# Designing a minibinder against a nitrile hydratase beta subunit domain-containing protein

The target, a nitrile hydratase beta subunit domain-containing protein from Actinomycetota: MSERYGEGTRVRTSTVDPDHHTRLPGYARGKTGTVIGSDGVHPLADLSAQGIERKQPVYLVRFTARELFGQGDHTVTLSLWEEYLSDE

The starting design: SLNPEGGTLIVFATEEQVARVREIMREFFPGRDYRIIVAPREEILRRALEHNAMIVDPDGDFLVN

In silico complex, binder last:
Amino acid sequence: MSERYGEGTRVRTSTVDPDHHTRLPGYARGKTGTVIGSDGVHPLADLSAQGIERKQPVYLVRFTARELFGQGDHTVTLSLWEEYLSDE
Amino acid sequence: SLNPEGGTLIVFATEEQVARVREIMREFFPGRDYRIIVAPREEILRRALEHNAMIVDPDGDFLVN
């Protein structure tokens, strides 16, 4: 199955929490970040060999602190399910 | 809502960044229970995906190019 968001892609997170079973913290809703990796791409063949199965892709999305909090010079990278993401 | 019963937040950082990551967690994530796991930079991406963890980078240079 092809990867929907490649590394470097700008994505926007959902403005609402679509389901109580997943974690999209309030500070990260409706925010824009950069994909820096995903589950099951290239180096993740070992996860399949370990018997780990995933129903939808998980992406590592990097946000600036300014985007999330309005201040700060650090970045925060979160693991987010594809369903929380859309193109910027 | 049902309150999240989430356990301790797992945060990856390099050894050189630990003290600064602690300050960031105190300032930007007050009251959050967390544990910092130290790993070399080249392992952090893979380990974070594996554990559904957060990466906090005080310098903003993780995967910068």
């Amino acid at each position: 199955m092809s990867e929907r968001y490649g590394e470097g892609t700008r994505v926007r997170t959902s403005t609402v929490d679509p389901d109580h079973h997943t974690r999209l913290p309030g500070y990260a809703r409706g925010k824009t970040g950069t994909v820096i990796g995903s589950d099951g791409v290239h180096p993740l063949a070992d996860l399949s060999a370990q018997g780990i199965e995933r129903k939808q892709p998980v992406y590592l999305v990097r946000f600036t602190a300014r985007e999330l909090f309005g201040q700060g010079d650090h970045t925060v990278t979160l693991s987010l399910w594809e369903e929380y993401l859309s193109d910027e | 809502s049902l309150n999240p019963e989430g356990g301790t937040l797992i945060v990856f950082a390099t050894e050189e960044q630990v003290a600064r990551v602690r300050e960031i967690m105190r300032e930007f994530f007050p009251g959050r229970d967390y544990r910092i796991i130290v790993a070399p930079r080249e392992e952090i991406l893979r380990r974070a995906l594996e554990h559904n963890a957060m990466i906090v980078d005080p310098d903003g240079d993780f995967l910068v190019n």

Every structure and outcome below is a computed prediction, with no binding measurements behind it.

1. In the binder's first helix, Ile24 rests against the target's His74, and in its second, Ala48 rests against the target's Leu60. What happens when I24T and A48F are made together? The variant ranks far worse than the starting design, and no reliable bound arrangement emerges. Threonine may offer too little nonpolar surface, or phenylalanine may overfill a space suited to alanine, but the two effects cannot be separated.

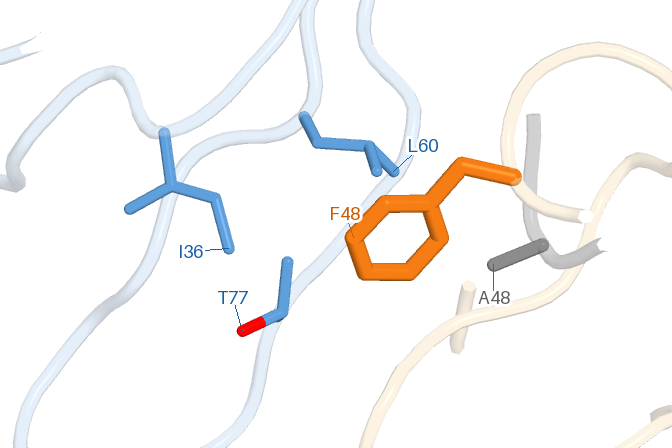
A48F near the target's Ile36, Leu60 and Thr77, overlaid on the earlier design's pose, with the old side chain gray, the new one orange and target residues blue. Throughout, dashed lines are the polar contacts of just the one model drawn; the text counts only contacts that most of the models share.

2. On the binder's third strand, Met54 lies against the target's Val76 and Leu78, while Val56 only grazes His74 and Thr75. How does M54Q with V56H fare? The modelled interface deteriorates sharply. Gln54 hydrogen-bonds to the target's Tyr27 and keeps Leu78, and His56 meets Val76. However, the binder shifts, and its Phe29, Leu45 and Leu49 lose the target's Val76, Ile36 and Ser38, respectively. The new contacts apparently fail to repay that lost packing.

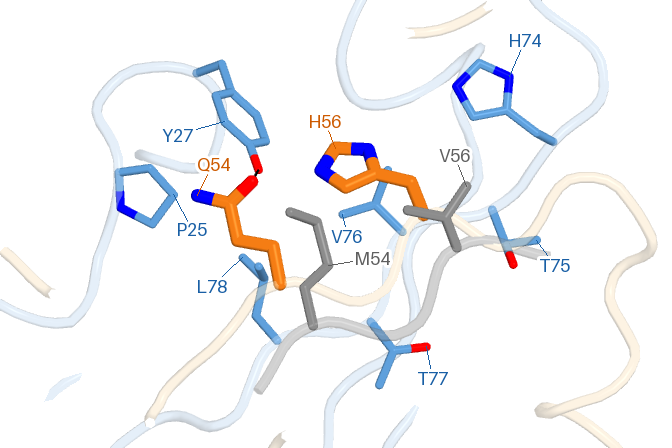
M54Q and V56H with the target's Tyr27, His74, Val76 and Leu78.

3. Ala53, in the binder loop leading into that strand, makes a backbone hydrogen bond to the target's Ser79. Does A53E help or hurt? It brings a large predicted loss, with no dependable placement of the binder. Glutamate has the same backbone groups as alanine, so the likely cause is its side chain disturbing the loop or its surroundings.

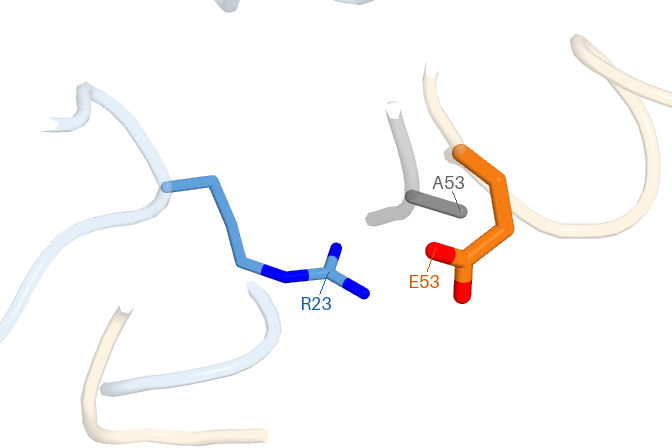
A53E with the target's Arg23.

4. What about the smaller change A53S at the binder's link to target Ser79, paired with V56Q at its light contact with His74 and Thr75? This variant also ranks far lower, and its docking is uncertain. Both mutations put polar groups in place of nonpolar ones, which could unsettle the strand or its approach, though neither can be blamed individually.

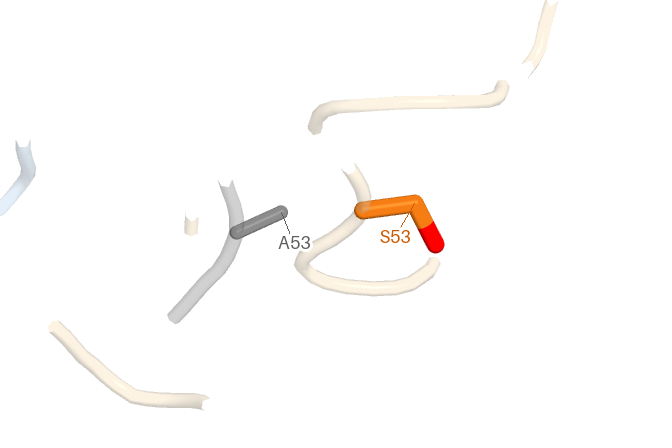
A53S, with no target residue near enough to be drawn.

5. Binder Glu27, in the first helix, just brushes the target's Gln71. What follows from E27Q together with A53L, again at the residue bonded to target Ser79? The variant is expected to be a weaker binder. Both local contacts survive, but binder Leu45 leaves the target's Ile36, and binder Phe62 loses its backbone hydrogen bond to the target's Arg62. Leucine does less harm than the glutamate and serine variants, so size alone is unlikely to explain the sensitivity of position 53.

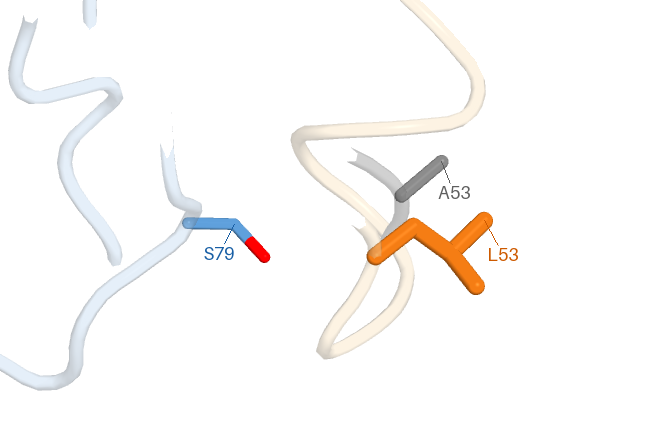
A53L with the target's Ser79.

6. Binder Ile24 contacts the target's His74, and Glu50 in the second helix lies just within reach of the target's Gln50 and Arg54. How do two tyrosines, I24Y and E50Y, compare? They give a large predicted loss and no trustworthy model of the complex. A ring may crowd position 24, or the glutamate's charge may be missed. Both variants that replace Ile24 fare badly, but each carries a second mutation.

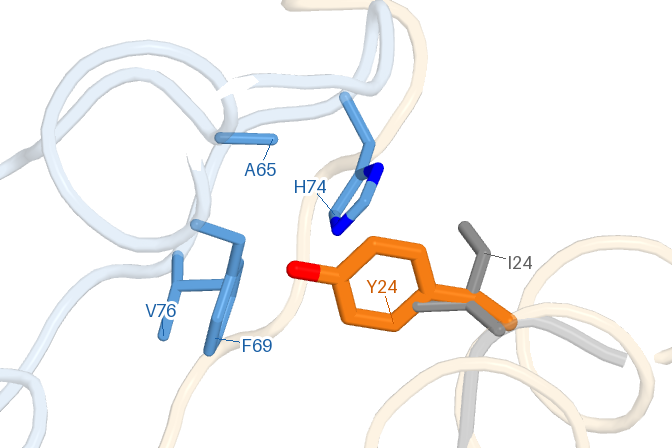
I24Y, overlaid on the earlier design's pose, near the target's Ala65, Phe69, His74 and Val76.

7. What does M54N do by itself to a binder position that covers the target's Val76 and Leu78? The variant ranks worse. Asn54 still reaches Leu78 but loses Val76, and the binder moves on the target. A short polar amide is probably a poor substitute for flexible, nonpolar methionine against these two hydrophobic side chains.

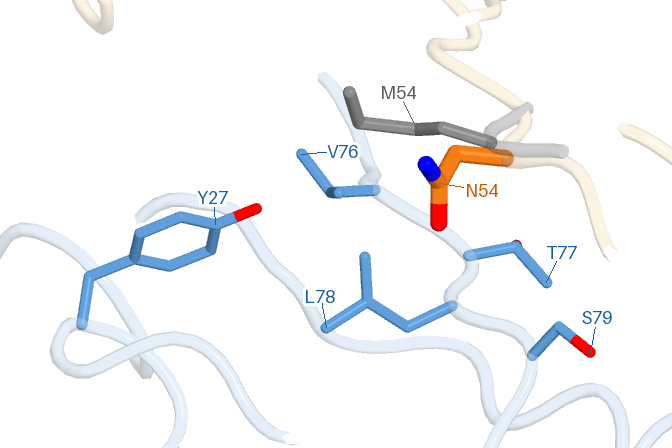
M54N with the target's Tyr27, Val76 and Leu78.

8. Binder Ile55 pairs backbone to backbone with the target's Thr77 and also packs against it. What is the effect of I55M, which keeps the position hydrophobic? The modelled interface deteriorates. Met55 retains both interactions, but the nearby bond from binder Ala53 to target Ser79 disappears. Isoleucine branches close to the backbone and favors an extended strand, so it may hold this segment in place better than methionine.

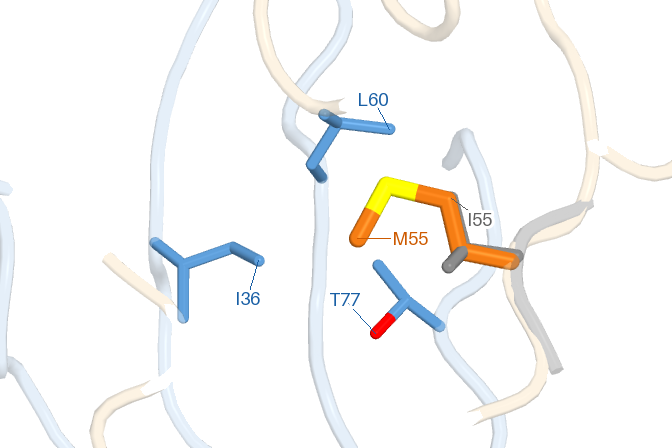
I55M with the target's Ile36, Leu60 and Thr77.

9. Arg32, in a binder loop, has no lasting target contact, and binder Val56 skims the target's His74 and Thr75. What comes of R32E with V56E? The variant ranks far lower, with no convincing bound position. The added negative charge could be responsible. Alternatively, valine may support the strand despite touching the target so little: all three variants replacing it suffer large losses, although none changes it alone.

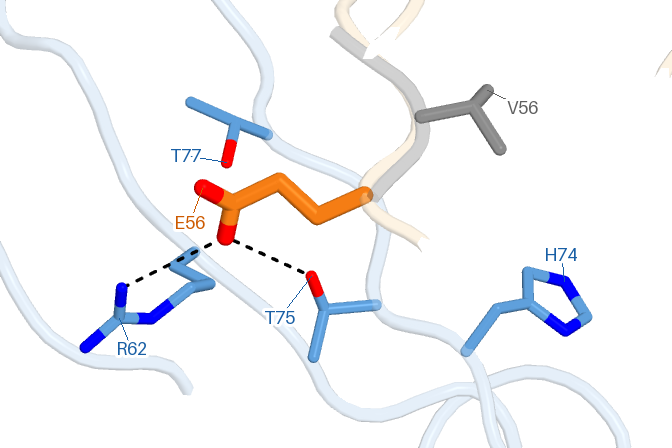
V56E with the target's Arg62, His74, Thr75 and Thr77.

10. Binder Asp57 extends the backbone pairing to the target's Thr75, and Leu63, in the binder's tail, sits on the target's Ile36. Where does D57N with L63P rank? It comes out about level with the starting design, which remains the running best. The binder shifts, but Asn57 keeps the pairing and Pro63 touches both Ile36 and Arg62 of the target. The backbone bond evidently does not need a charged side chain.

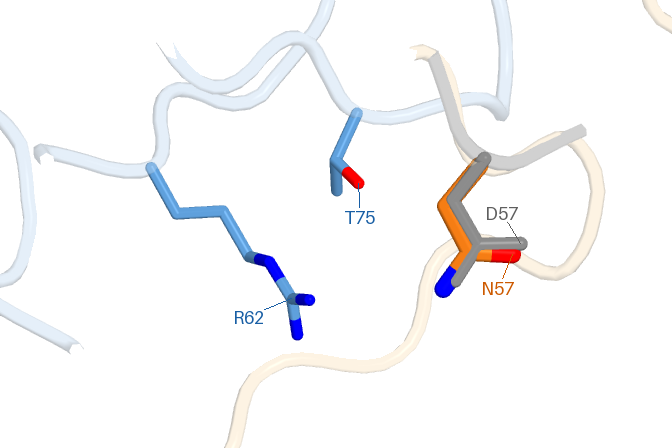
D57N with the target's Arg62 and Thr75.

11. Leu45, in the binder's second helix, packs against the target's Ile36 and Leu60, while binder Phe62 bonds through its backbone to the target's Arg62. What results from L45R with F62E? This is a predicted gain, and the variant becomes the running best, carrying both mutations forward. Arg45 preserves the packing, presumably through its hydrocarbon stem, while adding a salt bridge to target Glu7 and a hydrogen bond to the backbone of Ile36. Glu62 makes no steady contact, and binder Phe29 loses target Val76. The contacts point to arginine as the source of the gain, though it is not tested alone.

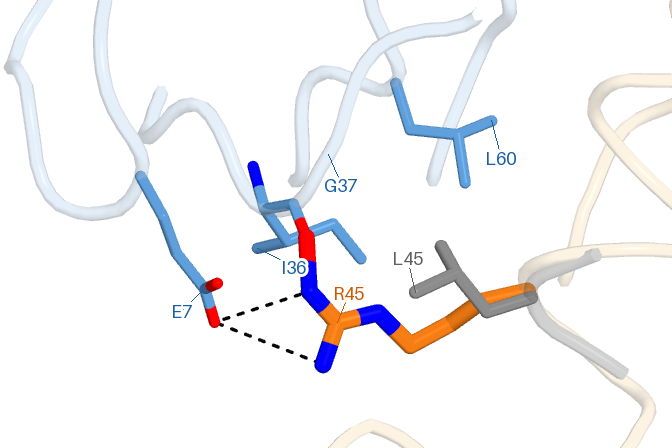
L45R with the target's Glu7, Ile36, Gly37 and Leu60.

12. Neither Asn3 nor Arg32, both in binder loops, holds a steady contact with the target. Do N3Q and R32M change the ranking? It stays about the same, and the mutations are not kept. Gln3 grazes the target's Thr22, Met32 stays clear, and binder Phe29 regains target Val76. Arginine therefore seems dispensable at position 32, which puts more suspicion on V56E or the added acidity in variant 9.

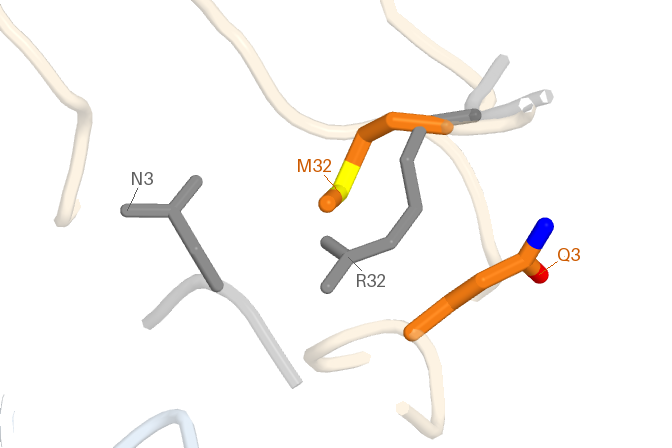
N3Q and R32M, with the old binder overlaid on the new pose and no target residue near enough to be drawn.

13. Binder Arg45 now engages the target's Glu7, Ile36 and Leu60, and Asp57 pairs with Thr75. What happens with R45N and D57G? The variant is expected to be a much weaker binder than the running best, and its placement is unreliable. Asparagine lacks arginine's charge and reach as well as leucine's nonpolar bulk, while glycine could loosen the strand. Either or both may account for the loss.

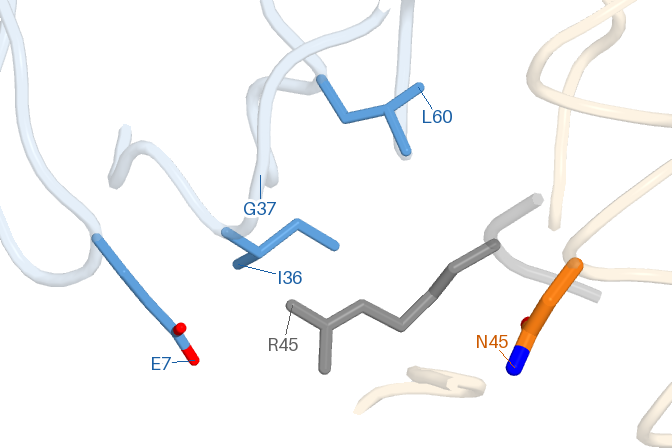
R45N with the target's Glu7, Ile36, Gly37 and Leu60.

14. Glu5, near the binder's N-terminus, lightly touches the target's Gly26, and Ala53 has its backbone bond to Ser79. How does E5A with A53P perform? It ranks far worse. Ala5 has no steady contact, and Pro53 only brushes target Thr77 and Ser79, without the bond. Binder Asn52 and Met54 pick up Ser79 and Val76, respectively, but Arg45 loses target Leu60. Proline restricts the backbone and has no amide hydrogen, so it plausibly reshapes a loop where every replacement has accompanied a loss.

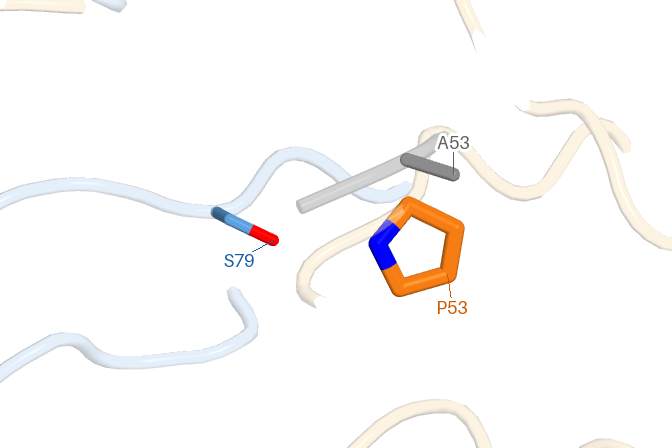
A53P with the target's Ser79.

15. Val38, on the binder's second strand, makes no regular contact with the target. What does V38P do? The variant ranks higher and becomes the running best, adding Pro38 to Arg45 and Glu62. Proline makes no regular target contact either, so the contacts do not explain the gain. It might help by stiffening the binder's own fold.

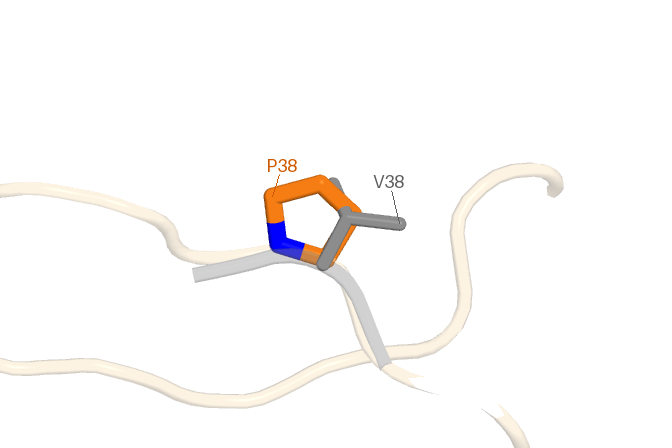
V38P, with no target residue near enough to be drawn.

16. Binder Leu2 has no stable contact, and Gly60, in the loop after the third strand, sits at the fringe of the target's Asp73 and Thr75. What is the effect of L2N with G60P? The ranking is essentially unchanged, and neither mutation is retained. Pro60 packs against Thr75, while Asn2 remains unengaged. An extra contact at this edge appears to count for little, unless the two changes offset each other.

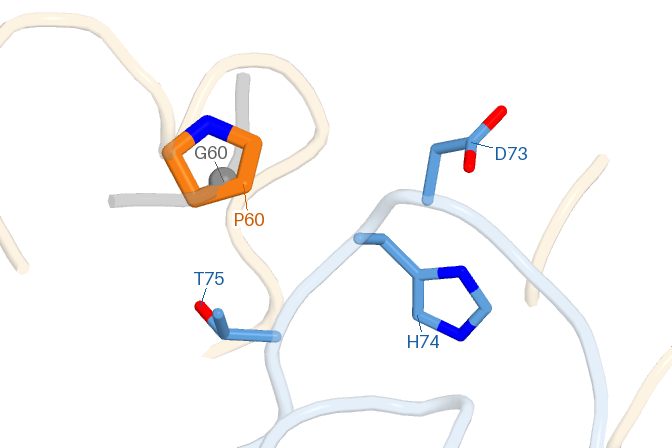
G60P with the target's Asp73, His74 and Thr75.

17. In the running best, binder Met54 packs against the target's Leu78. How does M54R, with its long stem and charged tip, fare here? The modelled interface deteriorates greatly. Arg54 keeps Leu78 and hydrogen-bonds to the target's Tyr27, as glutamine did. All three polar replacements rank lower, which suggests that a bond to Tyr27 cannot repay the cost of placing polar groups on this hydrophobic patch.

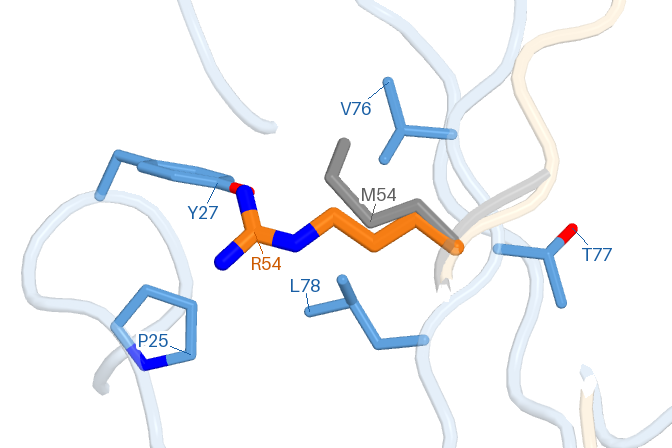
M54R with the target's Tyr27, Val76 and Leu78.

18. Binder Asp57 pairs with the target's Thr75 through the main chain. What does D57T change? The variant ranks about the same, and the running best stands. Thr57 maintains the pairing, just as asparagine did, consistent with a position where the backbone matters more than the exact side chain.

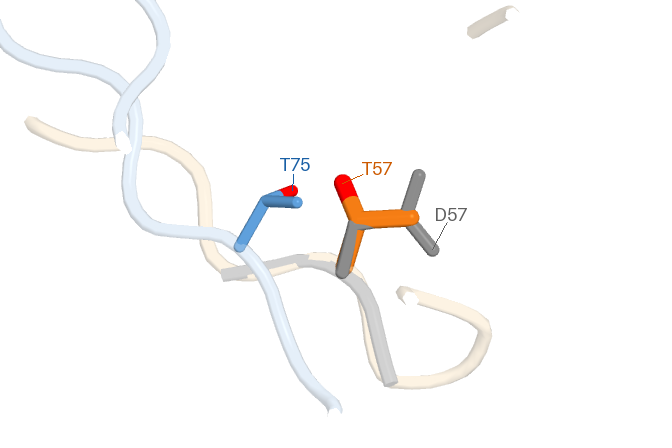
D57T with the target's Thr75.

The best design overall is variant 15, carrying V38P, L45R and F62E. It ranks better than the starting design, and its interface is predicted with confidence.

Its sequence is: SLNPEGGTLIVFATEEQVARVREIMREFFPGRDYRIIPAPREEIRRRALEHNAMIVDPDGDELVN

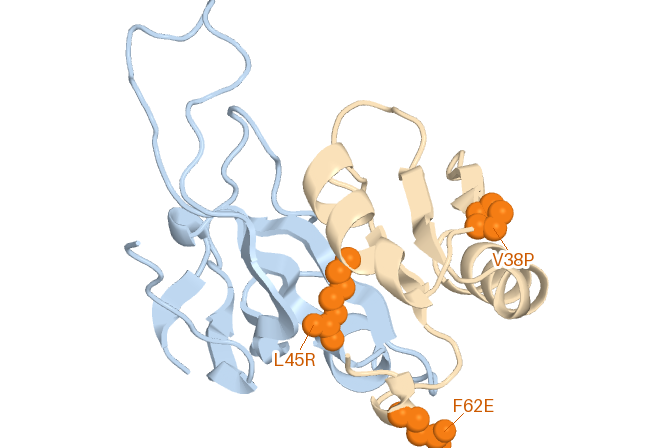
The whole final complex, with the target pale blue, the binder pale orange and the side chains that differ from the start as orange spheres.

The predictions favor a binder that lays a strand along the target's Thr75 to Thr77, paired through the backbones of binder positions 55 and 57. Isoleucine is preferred to methionine at 55, while 57 accepts aspartate, asparagine or threonine. Position 54 appears to need a nonpolar side chain, such as methionine, against target Leu78. Ala53 and Val56 are best retained, although the evidence for valine comes only from paired mutations.

Two binder helices supply most of the remaining contacts. In the first, Ile24 meets target His74 and Phe28 covers Phe69, Gln71, Gly72 and His74, while the adjacent binder Phe29 meets Tyr27 and Phe69. In the second, Leu49 covers target Ser38, Asp39, Val58 and Leu60, and Ala48 provides the final design's backbone bond to Ser79. Binder position 45 seems best served by a long, positively charged side chain that packs on target Ile36 and Leu60 while reaching Glu7. Away from the interface, proline is favored at binder position 38.

The changes to avoid in the binder, by these predictions, are polar or charged residues at 54 and replacements of Ala53. Paired mutations also argue for caution with polar residues at 56, substitutions at 24, a bulky ring at 48, and a short polar residue at 45 combined with glycine at 57.